# Editing a minibinder against a BrnT family toxin

The target, a BrnT family toxin: MNERQFLFEWDEAKASANLRKHDVSFELARTIFYDPGLLTVADLEHSQTEERWFSIGYAANGTMLSVVYLWSAAGPLTTKVRLISARKATPAEIRQYQENV

The starting binder, 64 residues long: QLSEFEKKLIKHAEANRDAILKFIKEAKESGDFEKKFAEFKAEFQKDNPVAGSKSLRKMVKLFQ

Co-folded model of the target and the binder:
């Protein structure tokens, strides 16, 4: 049973630009958040006023993606996710996802 | 050498150094690593609801 809910949002102009640049739709990208093996870190190099997050996971079509996003609490069991960019994972990122810890 | 992901992981782990080191000490003293890890993960996820066990284990490994 999935106890957490996600609400996804994005700027449509940025979604269109991302699709042209990377051949990845944000509708596909949002599906990685249901991968139980999702690998996530904060991207602390970006400004102290806006914390970006970076995740690697399998999308619904079986492609491994890397996704940059913001999140905020929208309720006790609800997380709002704002997608910033998405692309296919690099070989190095795939290796990181596959590494046992 | 280091991938972009590894650079982010290291910086994220360093930002949580005190909490991670406290967990490592408490886990060693208790003798029940998995119980203490579950408690640590639950506390960490209050501010990181999309982070899972794999990321946290990688961060802990950096200090061991």
């Amino acid at each position: 049973m999935n106890e957490r809910q996600f609400l996804f949002e994005w700027d449509e102009a940025k979604a269109s630009a991302n699709l042209r640049k990377h051949d990845v739709s944000f509708e596909l990208a949002r599906t990685i958040f249901y991968d139980p093996g999702l690998l996530t870190v904060a991207d602390l190099e970006h400004s102290q006023t806006e914390e970006r997050w970076f995740s690697i996971g399998y999308a619904a079509n079986g492609t491994m993606l890397s996704v940059v996003y913001l999140w905020s609490a929208a309720g006790p069991l609800t997380t709002k996710v704002r997608l910033i960019s998405a692309r296919k994972a690099t070989p190095a990122e795939i290796r990181q996802y596959q590494e046992n810890v | 050498q280091l991938s972009e992901f590894e650079k982010k992981l290291i910086k994220h782990a360093e930002a949580n150094r005190d909490a991670i080191l406290k967990f490592i000490k408490e886990a060693k003293e208790s003798g029940d690593f998995e119980k203490k890890f579950a408690e640590f993960k639950a506390e960490f996820q209050k501010d990181n609801p999309v982070a899972g066990s794999k990321s946290l284990r990688k961060m802990v490994k950096l200090f061991q």

The site lay across the target's strands and extended to its C-terminal helix and tail. From the binder's first helix, Phe5 sat among target Leu39, Val41, Phe54 and Ile56, while Lys8 and Lys11 paired with target Asp43 and Glu45. A binder loop at positions 48 to 51 ran past target Thr40, Trp53 and Trp71, and the third helix faced target Leu39 and the tail.

All structures and outcomes here were computed, with mutants compared by how a structure prediction model scored their interfaces and nothing measured at the bench.

## Lys58→Ala

Lys58→Ala, in the third helix, scored below the starting design. Lysine had formed a salt bridge with target Glu99, hydrogen-bonded to Gln96 and rested against Leu39 and Val101. Alanine only grazed target Asn100, so it probably lacked both the reach and the charge this position used.

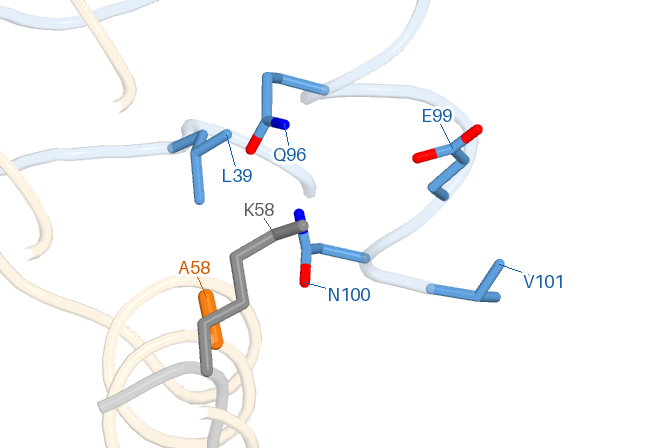
Lys58→Ala, with the old side chain gray, the new one orange, and target residues including Leu39, Gln96 and Glu99 blue. Throughout, dashed lines are the polar contacts of just the one model drawn; the text goes by what most predictions agree on, which may be fewer bonds.

## Lys54→Arg

The Lys54→Arg mutant scored above the start and became the running best. In the third helix, lysine had touched target Leu39 and hydrogen-bonded to the Tyr97 backbone. Arginine kept both contacts and added a bond to the target's Gly37 backbone. Its guanidinium group offers several donors, which plausibly helped it bridge two separate stretches of the target.

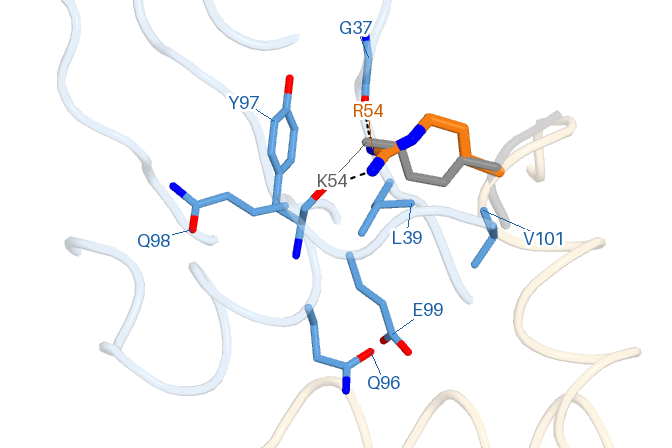
Lys54→Arg beside target Gly37, Leu39 and Tyr97.

## Ser3→Asn

With Ser3→Asn, near the binder's N-terminus, the design scored below the running best. Serine had only brushed target Thr90, Ala92 and Glu93, whereas asparagine settled against Ala92. The contacts did not explain the decline.

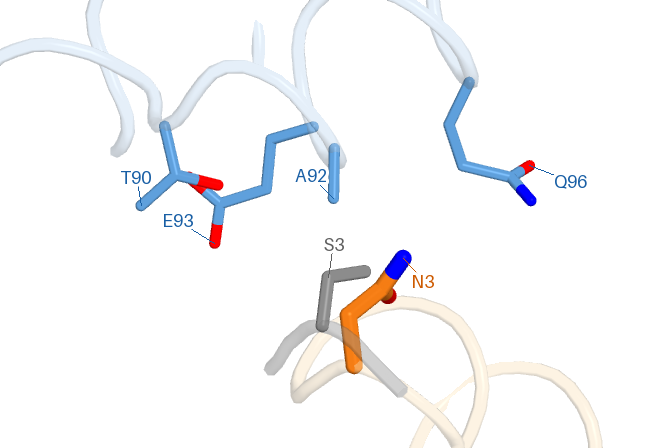
Ser3→Asn near target Thr90, Ala92 and Glu93.

## Glu6→Lys

Glu6→Lys reversed a charge in the first helix and scored below the running best. Glutamate had hydrogen-bonded to target Gln96, which lysine scarcely reached, and binder Lys58 also lost its bond to that side chain. An acceptor at position 6 may have helped hold this small polar network together.

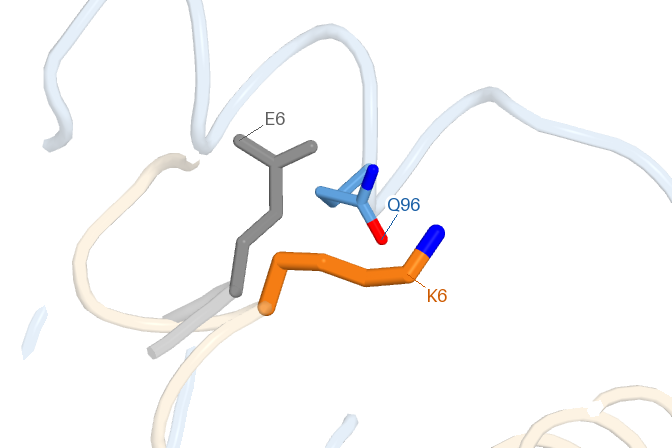
Glu6→Lys next to target Gln96.

## Lys11→Arg and Pro49→Tyr

Together, Lys11→Arg and Pro49→Tyr scored far below the running best. Lys11 in the first helix had paired with target Glu45, and Pro49 in the loop had leaned on target Trp71. The mutant could not be placed reliably on the target, so its contacts were unknown, and neither edit could be blamed alone.

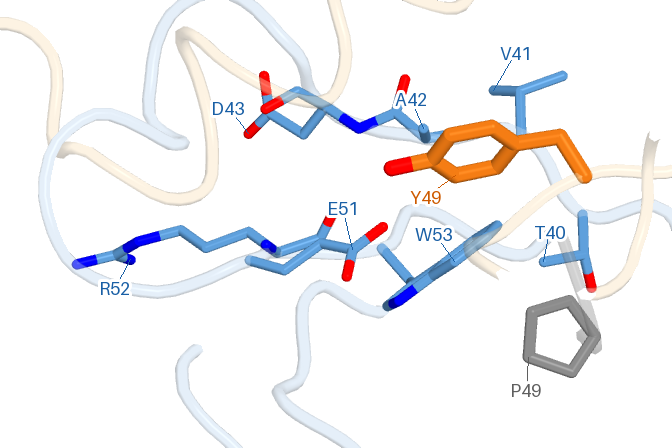
Pro49→Tyr, with the mutant laid onto the earlier design's pose, near target Thr40, Ala42 and Trp53.

## Phe5→Met

Phe5→Met left the design scoring far below the running best. Methionine still met the target's hydrophobic patch of Leu39, Val41, Phe54 and Ile56, though it lost Glu93. Since most partners remained, the likely difference was fit: a flexible chain covers such a surface differently from a broad, rigid ring.

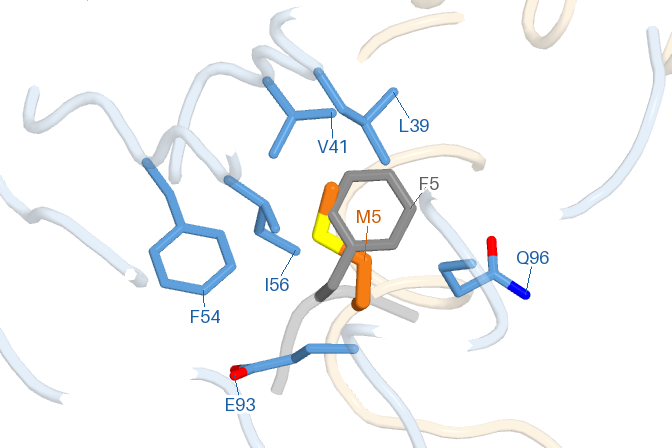
Phe5→Met among target Leu39, Val41, Phe54 and Ile56.

## Arg54→Ser

The Arg54→Ser mutant scored far below the running best. Serine lost the hydrogen bonds to the target backbone at Gly37 and Tyr97 and made only glancing contact with Leu39 and Val101. Alongside the lysine comparison, this suggested that the position needed a long donor able to reach both backbone sites.

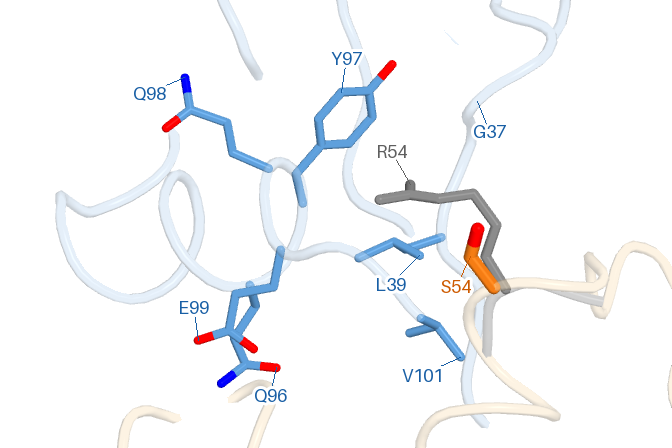
Arg54→Ser with target Gly37, Leu39, Tyr97 and Val101.

## Ser55→Asn

Ser55→Asn, in the third helix, scored far below the running best. Asparagine retained serine's hydrogen bond to the target's Thr40 backbone and added packing against Leu39 and Thr40. Elsewhere, the losses included binder Glu6's bond to target Gln96. The larger side chain may have crowded a close approach and shifted the binder.

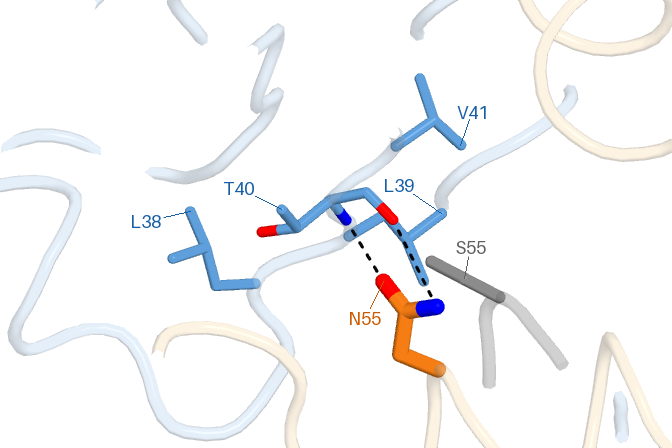
Ser55→Asn beside target Leu39, Thr40 and Val41.

## Ser55→Met

With Ser55→Met, the score fell far below that of the running best. Methionine lay against target Thr40 but gave up the backbone hydrogen bond. Asparagine had kept that bond and still fared badly, so excess size was the simpler explanation for both results.

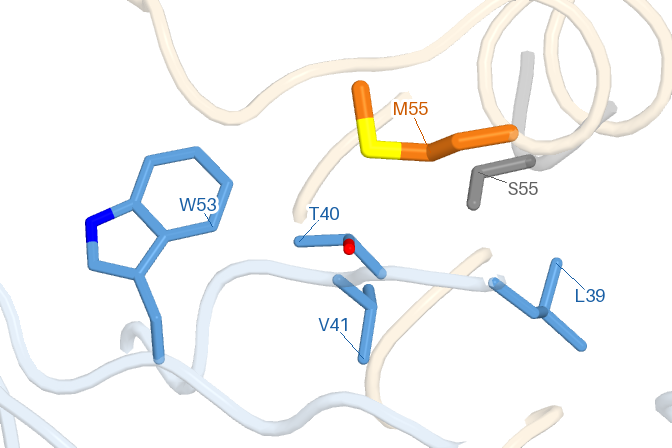
Ser55→Met near target Leu39, Thr40 and Trp53.

## Phe5→Leu

Phe5→Leu scored far below the running best. Leucine held on to target Phe54, Ile56, Glu93 and Gln96 but no longer reached Leu39 or Val41. Hydrophobicity alone was apparently insufficient without the ring's breadth and shape.

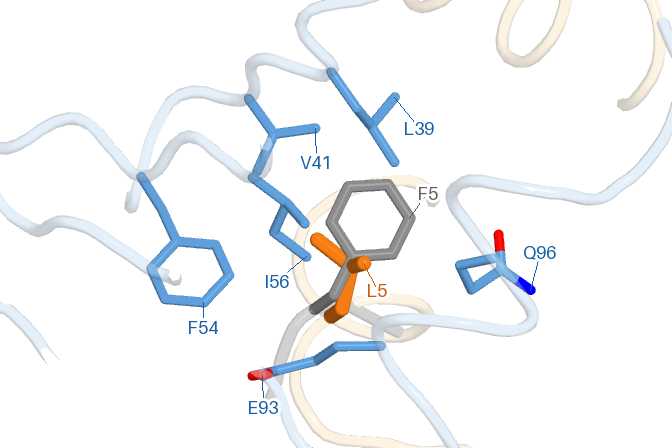
Phe5→Leu with target Leu39, Val41, Phe54 and Ile56.

## Arg57→Phe

The third-helix edit Arg57→Phe scored below the running best. Both side chains touched target Val101, so the direct contacts offered little explanation. Losing a positive charge near the target's acidic tail was one possible cause.

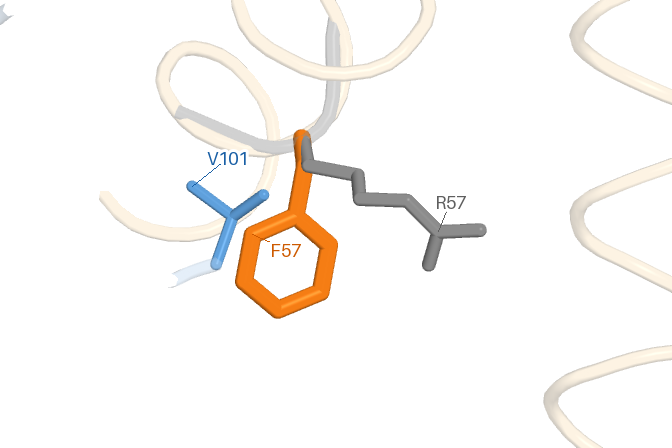
Arg57→Phe beside target Val101.

## Val50→Pro and Ser53→Pro

The double mutant Val50→Pro and Ser53→Pro scored above the running best, and both edits were carried forward. Loop position 50 exchanged target Thr40, Trp53 and Trp71 for Arg4 and Thr79. Position 53, early in the third helix, had no stable target contact before or after. Meanwhile, binder Asn48 regained target Trp53, and binder Arg54 added a bond to the target's Glu99 backbone.

Proline restricts backbone motion, so the pair may have steadied the turn from loop into helix. Their separate contributions were not tested.

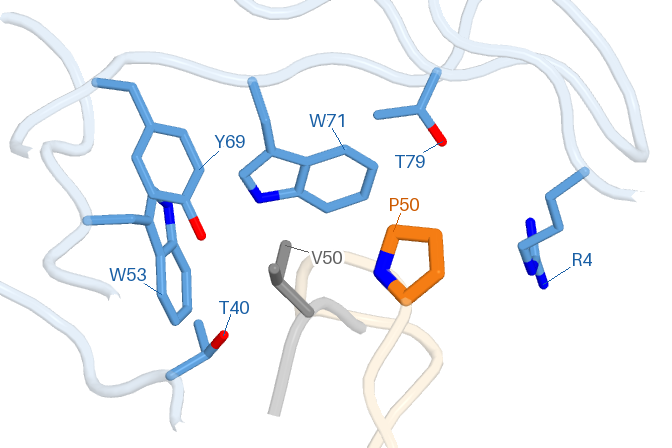
Val50→Pro with target Arg4, Thr40, Trp53, Trp71 and Thr79.

## Arg57→Trp and Lys61→Val

Combining Arg57→Trp with Lys61→Val gave a score far below the running best. Arg57 had touched target Val101, and Lys61 had formed a salt bridge with target Glu99. Removing two positive charges from the third helix may have mattered, but no trustworthy arrangement of the complex emerged to show how.

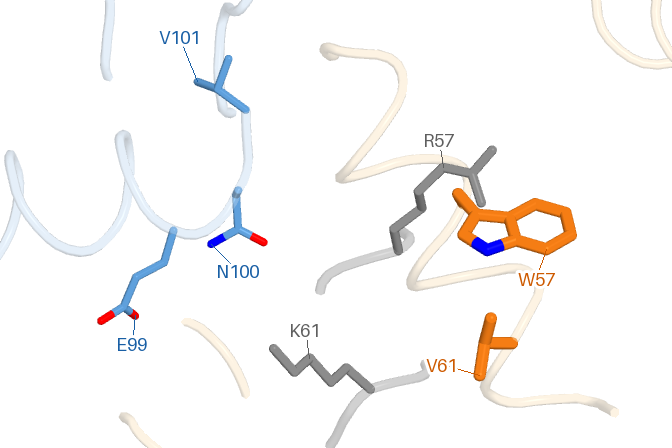
Arg57→Trp and Lys61→Val near target Glu99, Asn100 and Val101.

## Ala51→Val

Ala51→Val scored above the running best and was kept. Alanine in the loop had hardly reached target Thr40, whereas valine nestled against both Thr40 and Trp53. Its extra methyl groups probably filled spare room, outweighing the loss of binder His12's contact with target Trp53 and binder Arg54's bond to target Glu99.

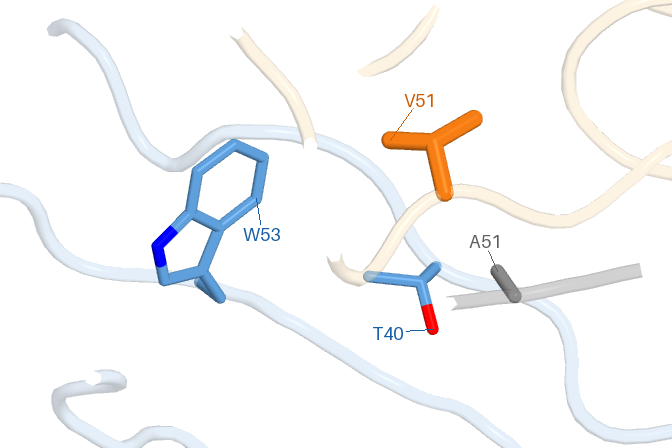
Ala51→Val, with the old binder laid onto the new pose, beside target Thr40 and Trp53.

## Lys61→Ile

Lys61→Ile scored about level with the running best and was not adopted. The salt bridge to target Glu99 gave way to nonpolar contact with Val101, and binder Arg54 recovered its bond to the target's Glu99 backbone. These changes appeared to offset one another.

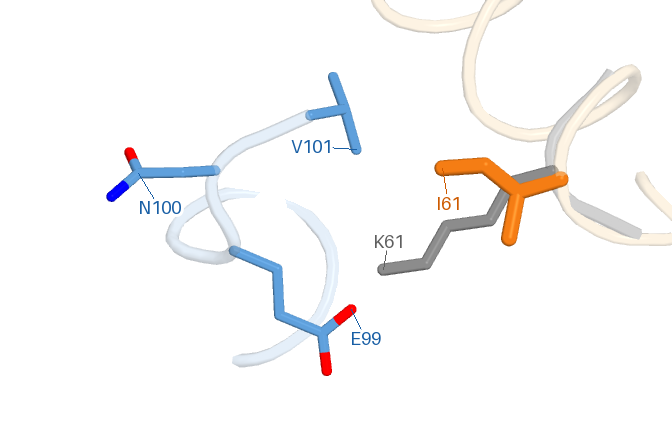
Lys61→Ile with target Glu99, Asn100 and Val101.

## His12→Leu

In the first helix, His12→Leu scored far below the running best. Histidine had touched target Val41 and Ala42 and hydrogen-bonded to the Ala42 backbone. Leucine met target Val41 and Trp53, but its side chain could not supply that bond. Binder Phe5 also lost target Glu93, and binder Lys61 its salt bridge, suggesting that histidine helped position the wider interface.

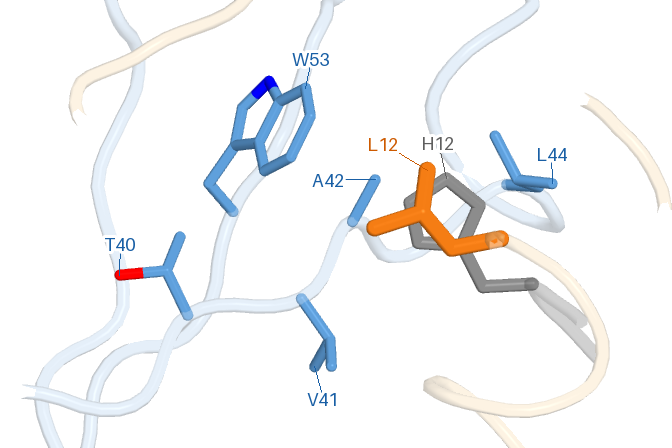
His12→Leu beside target Val41, Ala42 and Trp53.

## Phe5→His

The Phe5→His mutant scored far below the running best. Phenylalanine had spanned the target's hydrophobic patch, but with histidine the binder's placement was too uncertain to assign contacts. A smaller, more polar ring was presumably a poor match for that surface.

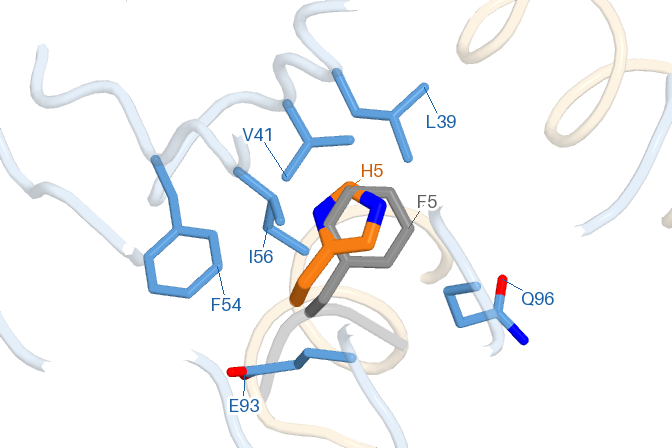
Phe5→His, with the mutant laid onto the earlier design's pose, among target Leu39, Val41, Phe54 and Ile56.

## The resulting design

The best design overall carried Val50→Pro, Ala51→Val, Ser53→Pro and Lys54→Arg. It scored far above the start, and its interface was predicted with confidence.

Its sequence: QLSEFEKKLIKHAEANRDAILKFIKEAKESGDFEKKFAEFKAEFQKDNPPVGPRSLRKMVKLFQ

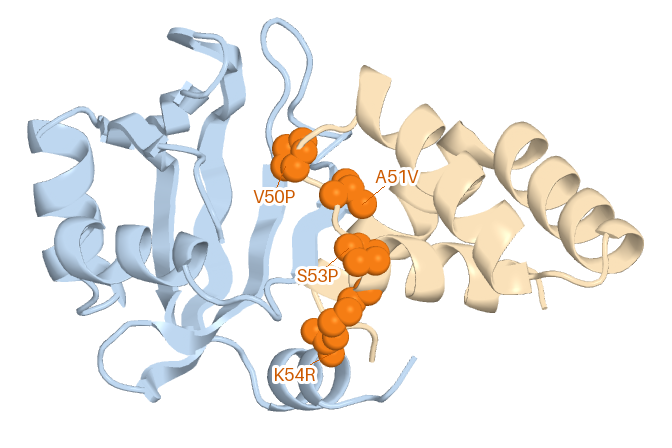
The whole final complex, with the target pale blue, the binder pale orange and the side chains that differ from the start as orange spheres.

## What this target wants from a binder

In the first helix, the predictions favored phenylalanine at position 5, covering target Leu39, Val41, Phe54 and Ile56. They also favored hydrogen-bonding side chains nearby: Glu6 for target Gln96, and His12 for the target's Ala42 backbone. Binder Lys8 and Lys11 paired with target Asp43 and Glu45, although neither was tested alone.

Around the loop, the predictions preferred prolines at 50 and 53, tested only as a pair, and valine at 51 against target Thr40 and Trp53. In the final model, binder Pro50 lay against target Trp53 and Trp71.

In the third helix, the favored pattern was a long donor, Arg54, bridging the target backbone at Gly37 and Tyr97, and a small Ser55 beside target Thr40. Binder Lys58 engaged target Gln96 and Glu99, while position 61 tolerated either lysine or isoleucine.

For predicted binding, the edits to avoid were methionine, leucine or histidine at 5, larger residues at 55, and those that removed the hydrogen bonds at 6, 12, 54 or 58. Asparagine at 3 and phenylalanine at 57 were also disfavored, for less clear reasons.